Interviewer: What is the target, and where is the site?

Designer: It is a DUF985 domain-containing protein from Actinomycetota. The site combines strands, loops and a little helix, with prolines, aromatic rings and some charged side chains. Every structure and outcome here is a computer prediction, with nothing measured in a lab.

Interviewer: The target's sequence is: MGEDPSMSRLDDPTTSADDLIDTLGLEPHPEGGWYRQTWASPDLVTAHGGQRPAMTSILFLLRPGEVSRWHRVASAEIWLWQGGGVLELTFGGTARRPSPGPAGLLGPHAAAGEVPQLVVPAGQWQTAAPRDGRHVLVGCVVAPGFDWADFELLAD

The starting minibinder, 93 residues long, is: GIEELERQVEALAASDDPDAYEKIQKLVMRALAKGLPMTDEEIRLLVEIMKAASKLSPKALRRGNLSPEEIVAEKKKVNGLVNELIRVGKANR

Predicted starting complex, target first:
Amino acid sequence: MGEDPSMSRLDDPTTSADDLIDTLGLEPHPEGGWYRQTWASPDLVTAHGGQRPAMTSILFLLRPGEVSRWHRVASAEIWLWQGGGVLELTFGGTARRPSPGPAGLLGPHAAAGEVPQLVVPAGQWQTAAPRDGRHVLVGCVVAPGFDWADFELLAD
Amino acid sequence: GIEELERQVEALAASDDPDAYEKIQKLVMRALAKGLPMTDEEIRLLVEIMKAASKLSPKALRRGNLSPEEIVAEKKKVNGLVNELIRVGKANR
Repeated sequence: MGEDPSMSRLDDPTTSADDLIDTLGLEPHPEGGWYRQTWASPDLVTAHGGQRPAMTSILFLLRPGEVSRWHRVASAEIWLWQGGGVLELTFGGTARRPSPGPAGLLGPHAAAGEVPQLVVPAGQWQTAAPRDGRHVLVGCVVAPGFDWADFELLAD
Repeated sequence: GIEELERQVEALAASDDPDAYEKIQKLVMRALAKGLPMTDEEIRLLVEIMKAASKLSPKALRRGNLSPEEIVAEKKKVNGLVNELIRVGKANR
């Protein structure tokens, strides 16, 4: 018998984050955390001064204590909760520098005000961190699709 | 510090490797993700290098976002940013 009959669930908050990083093939992201692009649309659109995929998607993971640092993207972005603990996503407005504003909670407990997805409007600063000491796995969808030319990381 | 990163990026920018800019992008992404000890100015320069290099990857060039003239200008921009990164890094040491 060549397979382990016991398998960790992707959505289980007690699953080892490092095992998920290895299993899902995630790599470090410059904003913090771990990611892999899972899809880029073969259809191109004109956006942001050039051609972009119509849509892109990634898996993104934050370990406890890790932060998605203040950043913004020229396109709109949807964060989709996939597993683990609760993630707090804070919006920072559209000025030259972020100013912490409203926050949302990504997670599975609707009665506690957690939601399965949040939209960050195009050009809005955002930051995120796990709230409850557990890793969080999300999907992130960007349309028009993500390009590093559209990415800005706060550096003063 | 980031001395080794500086040497690697400089060498790639000067090379004939058709994948040089993709490699520069990846090296810079990993350095930013690892949180190497860096000043705010070094972080800013690295982000600008990553963005400029991303426009010059083979994949990006196939999309046709840049004219031949813009490609030349963007390569000069990468070289200038790399030189500034090295200058700032030496001043911090």

What does swapping binder Ile43 to Phe do to binding?

Designer: It greatly enhances predicted binding and becomes the running best. In helix 3, Ile43 touches only target Ala155, whereas Phe also reaches Arg69, Leu153 and Leu154. The ring probably covers surface that isoleucine leaves open.

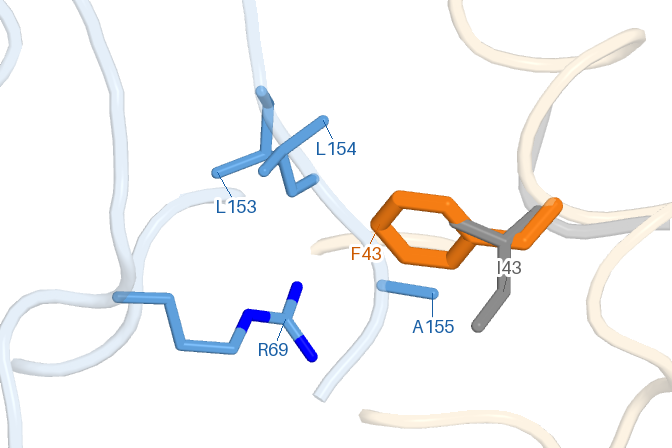
Ile43 to Phe, with the old side chain gray, the new one orange, and target Arg69, Leu153, Leu154 and Ala155 blue. Each close-up shows one of several predicted models, with close polar atoms joined by dashes; the discussion ignores those that don't recur across predictions.

Interviewer: How do Leu32 to Trp and Asp40 to Arg alter the interaction?

Designer: The modelled interaction is sharply diminished. Beforehand, Leu32 in helix 2 rests on target Pro30, and Asp40 in helix 3 lies near target Asp156. The candidate cannot be placed reliably, so contacts cannot explain the loss.

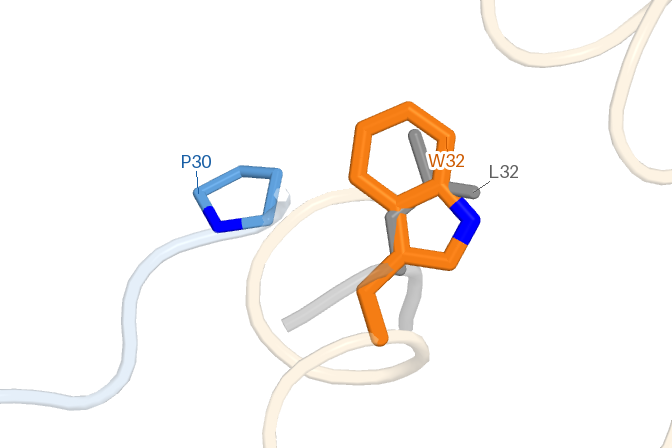
Leu32 to Trp beside target Pro30, with the variant laid onto the earlier pose.

Interviewer: Does Met29 to Ala, with Phe43 to Ile, improve on the running best?

Designer: No, predicted binding declines steeply. Position 29, in helix 2, keeps target Pro30 but loses Trp148, while position 43 retains only target Ala155. Both swaps shed hydrophobic contact, apparently more than is recovered by binder Gln25 meeting target Trp148 and binder Asp40 meeting target Asp156.

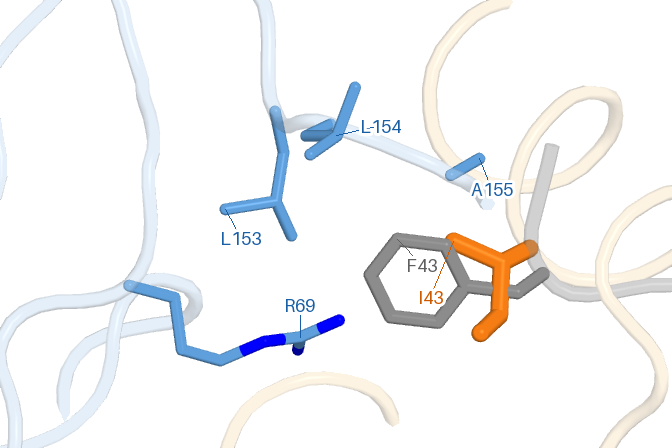
Phe43 to Ile beside target Arg69, Leu153, Leu154 and Ala155.

Interviewer: Imagine changing only Lys55 to Asp. How would affinity compare?

Designer: Expected affinity is much lower. Lys55, in helix 3, lies against target Ala149. Aspartate instead puts a negative charge near target Asp147, which suggests repulsion. Binder Arg63 also loses target Pro53.

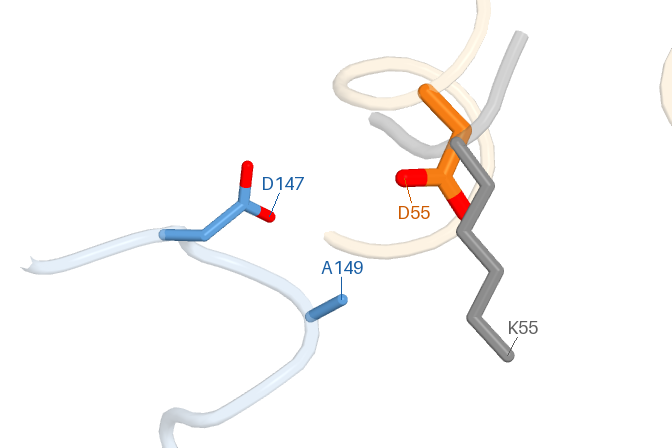
Lys55 to Asp near target Asp147 and Ala149.

Interviewer: Is a candidate with Leu32 to Met and Arg63 to Leu a weaker or stronger partner?

Designer: Far weaker, the prediction says. Position 32 still meets target Pro30. Arg63, in helix 4, contacts target Gln51 and Pro53 and forms a salt bridge with Asp147, while leucine merely grazes target Leu44, Gln51 and Asp147. Contacts with target His29, Leu153 and Leu154 also drop away, and neither swap can be blamed alone.

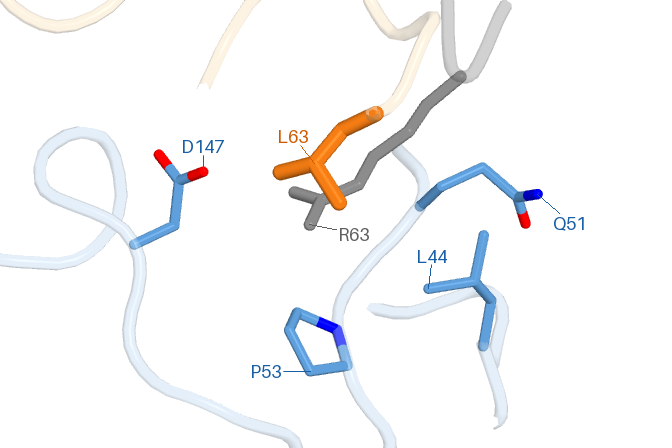
Arg63 to Leu among target Leu44, Gln51, Pro53 and Asp147.

Interviewer: Does Asp40 to Val push affinity up or down?

Designer: Far down, as computed. Valine replaces a like-charge pairing with packing against target Asp156, which sounds helpful. But binder Phe43 loses target Leu154 and binder Arg63 loses its salt bridge, so the wider fit may shift.

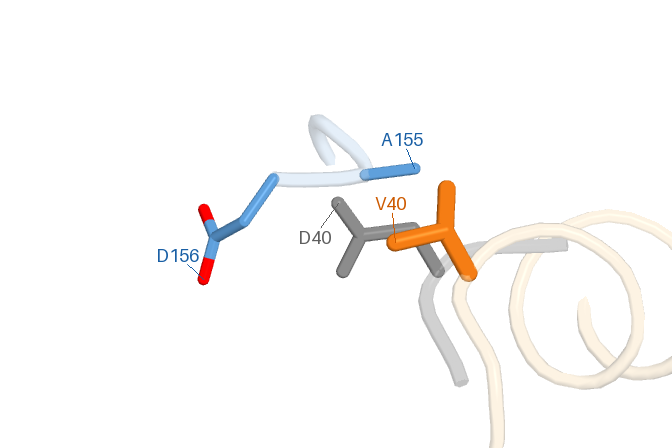
Asp40 to Val beside target Ala155 and Asp156.

Interviewer: What do Asp19 to Asn and Ala33 to Gly do to binding?

Designer: They leave predicted binding about unchanged and are not kept. Loop position 19 has no lasting target contact either way. Ala33, in helix 2, sits against target Pro28, His29 and Pro30, which glycine only brushes. Binder Val47 and Lys55 also lose contacts, at little apparent cost.

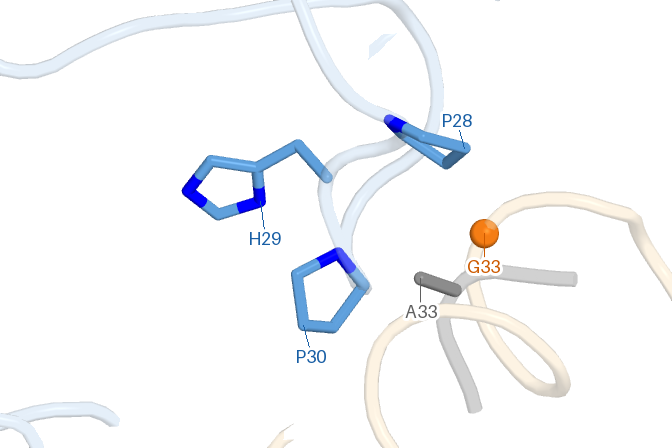
Ala33 to Gly beside target Pro28, His29 and Pro30.

Interviewer: How does Phe43 to Leu alter the interaction?

Designer: The predicted interaction is diminished. Leucine keeps target Ala155 but loses Arg69, Leu153 and Leu154, and binder Lys51 loses its hydrogen bond to the backbone of target Phe151. Being hydrophobic seems insufficient without the ring's reach.

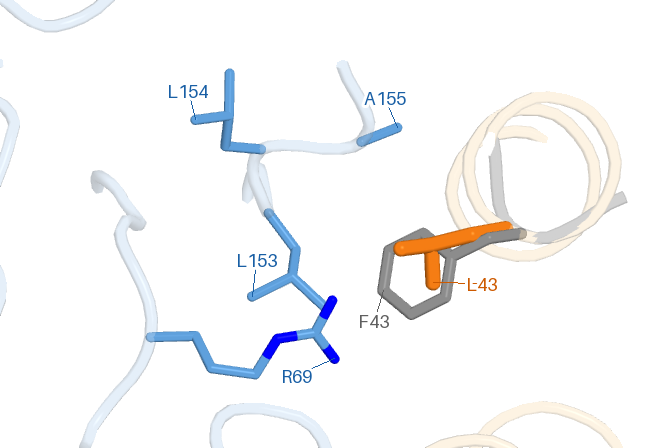
Phe43 to Leu with target Arg69, Leu153, Leu154 and Ala155.

Interviewer: Does pairing Phe43 to Val with Arg63 to Met improve binding?

Designer: No, modelled binding declines. Of the ring's target contacts, valine keeps only Ala155. Methionine touches target Gln51 and Arg52, giving up Pro53 and the Asp147 salt bridge. Either swap could contribute.

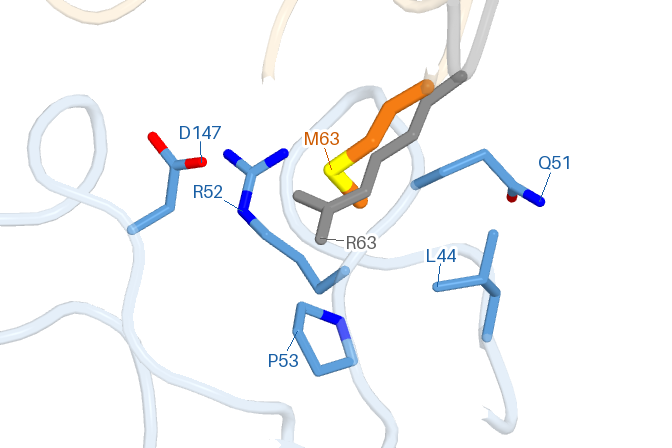
Arg63 to Met among target Leu44, Gln51, Arg52, Pro53 and Asp147.

Interviewer: Suppose the only difference is Asn65 to Lys. How does affinity compare?

Designer: It is predicted to be much lower. Asn65, in a binder loop, nestles against target Gly50 and Gln51 and hydrogen-bonds to the Gln51 backbone. Lysine makes no stable contact, so the short amide probably serves as an anchor.

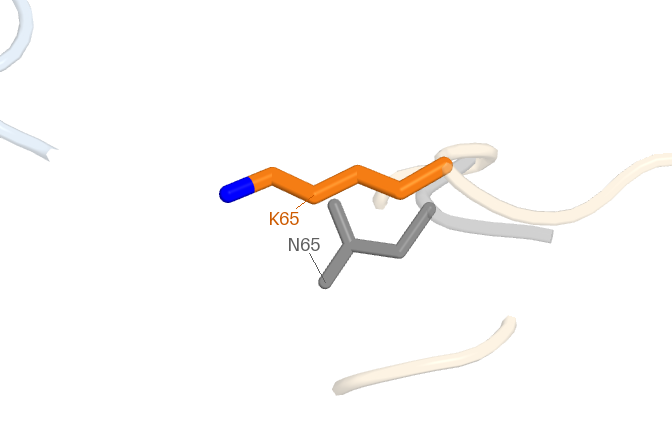
Asn65 to Lys, with the old binder laid onto the new pose and no target residue near enough to draw.

Interviewer: Is the Ala33 to Glu candidate weaker or stronger?

Designer: Much weaker, by prediction. Alanine fits against target Pro28, His29 and Pro30, where a longer, charged side chain may lack room. That remains a guess, because the candidate has no dependable placement.

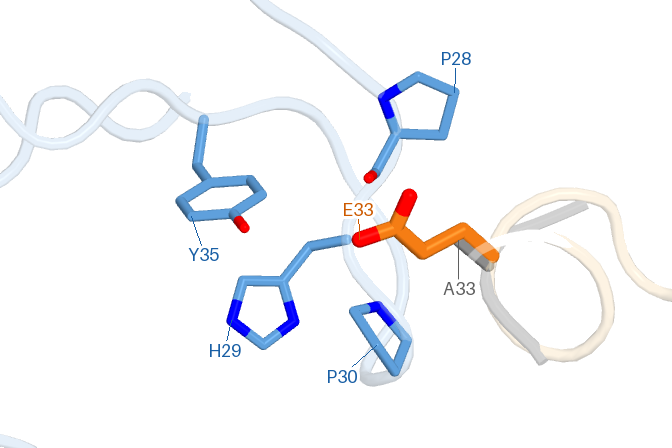
Ala33 to Glu, laid onto the earlier pose, with target Pro28, His29, Pro30 and Tyr35.

Interviewer: Which way does Asp40 to Leu move affinity?

Designer: Predicted affinity goes sharply down. Leucine removes the like-charge pairing and touches target Ala155 and Asp156, yet binder Phe43 loses target Leu154 and binder Val47 loses target Leu153. As with valine, a hydrophobic residue here may disturb neighbouring packing.

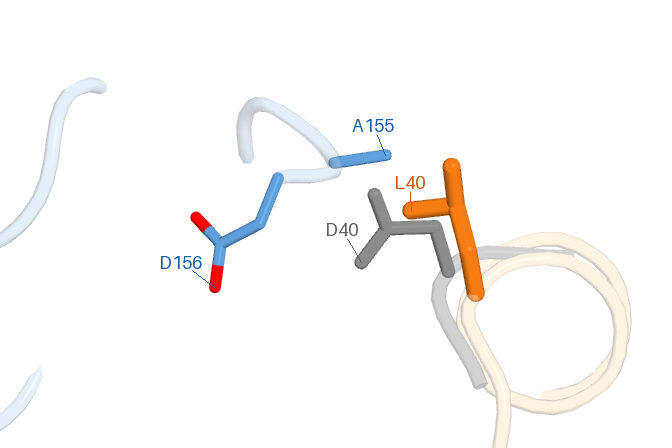
Asp40 to Leu beside target Ala155 and Asp156.

Interviewer: What do Lys55 to Gln and Lys59 to Glu do together?

Designer: They enhance predicted binding, and both join Phe43 in the running best. Position 55 trades contact with target Ala149 for a hydrogen bond to Asp147. Position 59, in helix 4, goes from no consistent contact to skimming target Gln37. The hydrogen bond is a plausible contributor, but neither swap appears alone.

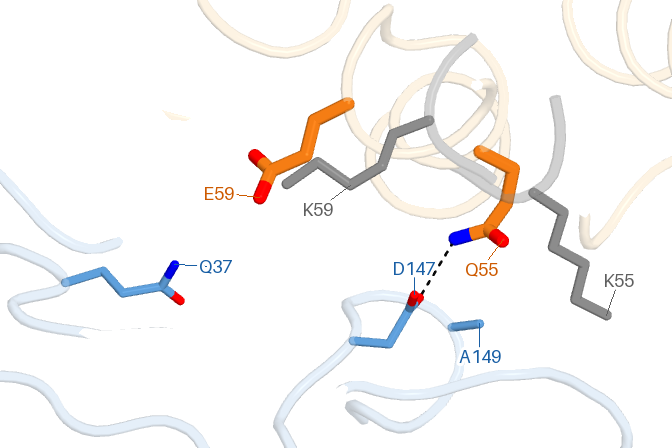
Lys55 to Gln and Lys59 to Glu with target Gln37, Asp147 and Ala149.

Interviewer: How do Ala33 to Gly and Thr39 to Ser alter the interaction?

Designer: The computed interaction is essentially unaltered, so neither is kept. Glycine loosens alanine's contact with target Pro28 and His29, and loop position 39 still has no persistent partner. Binder Lys34 and Arg44 pick up target Pro28 and Ala155 respectively, perhaps compensating, while binder Phe43 loses target Leu154.

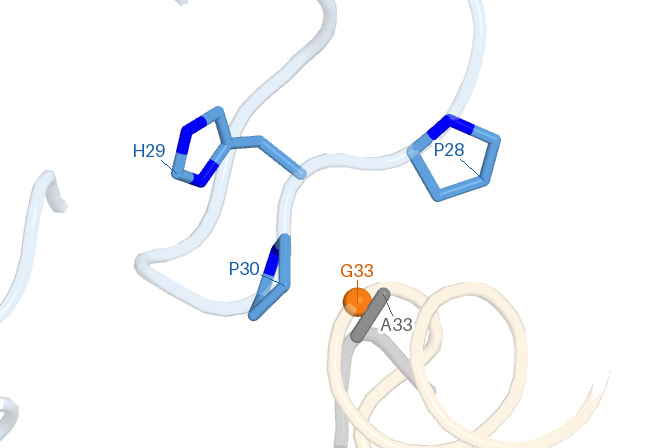
Ala33 to Gly near target Pro28, His29 and Pro30.

Interviewer: Does Phe43 to Trp, with Glu59 to Ile, improve on the running best?

Designer: No, predicted binding declines greatly. Tryptophan meets the same target Leu153, Leu154 and Ala155 as phenylalanine, and isoleucine loses only a faint touch on target Gln37. These contacts don't explain so large a drop, though extra bulk or the lost charge might.

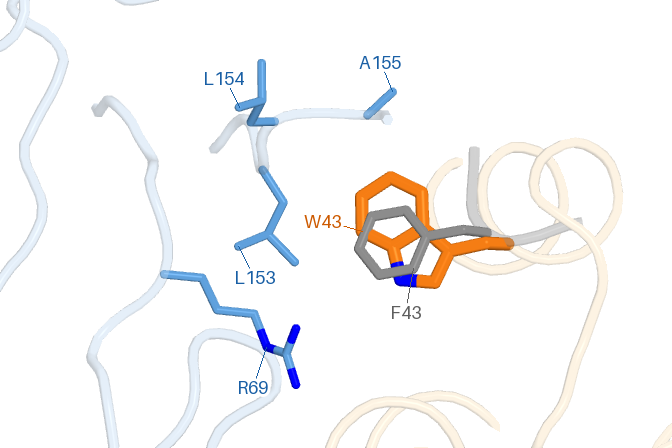
Phe43 to Trp beside target Arg69, Leu153, Leu154 and Ala155.

Interviewer: Which design comes out best overall?

Designer: The one carrying Ile43 to Phe, Lys55 to Gln and Lys59 to Glu. Its predicted binding is far better than the start's, with a confidently modelled interface. Its sequence is: GIEELERQVEALAASDDPDAYEKIQKLVMRALAKGLPMTDEEFRLLVEIMKAASQLSPEALRRGNLSPEEIVAEKKKVNGLVNELIRVGKANR

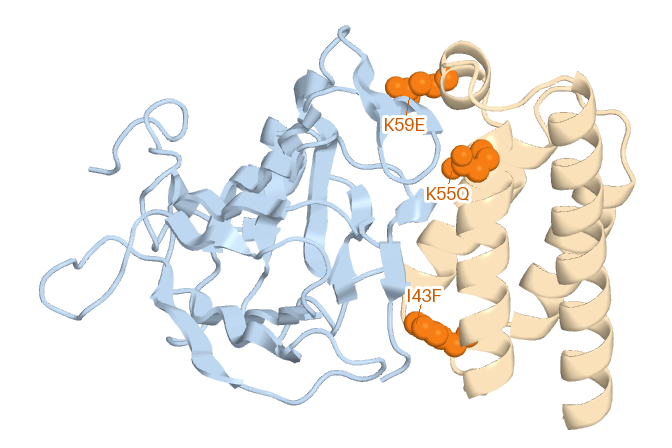
The final complex, target pale blue and binder pale orange, with the changed side chains Phe43, Gln55 and Glu59 as orange spheres.

Interviewer: What does this target want from a binder?

Designer: The predictions favor a hydrophobic centre, with binder Met29, Leu32 and Met50 over target Pro30, and both methionines also on target Trp148. Binder Phe43 covers target Leu153 to Ala155, with binder Val47 alongside. Phenylalanine beats isoleucine and leucine there, while valine and tryptophan lose in paired swaps. Binder position 33 suits something small, alanine or glycine.

Around that centre, they favor hydrogen bonds from binder Lys51 and Asn65 to the target backbone, and from binder Gln55, accompanied by Glu59, to target Asp147. On the binder, they argue against aspartate at 55, glutamate at 33, lysine at 65, and valine or leucine in place of Asp40. Keeping binder Arg63 also looks prudent, although that evidence comes only from paired swaps.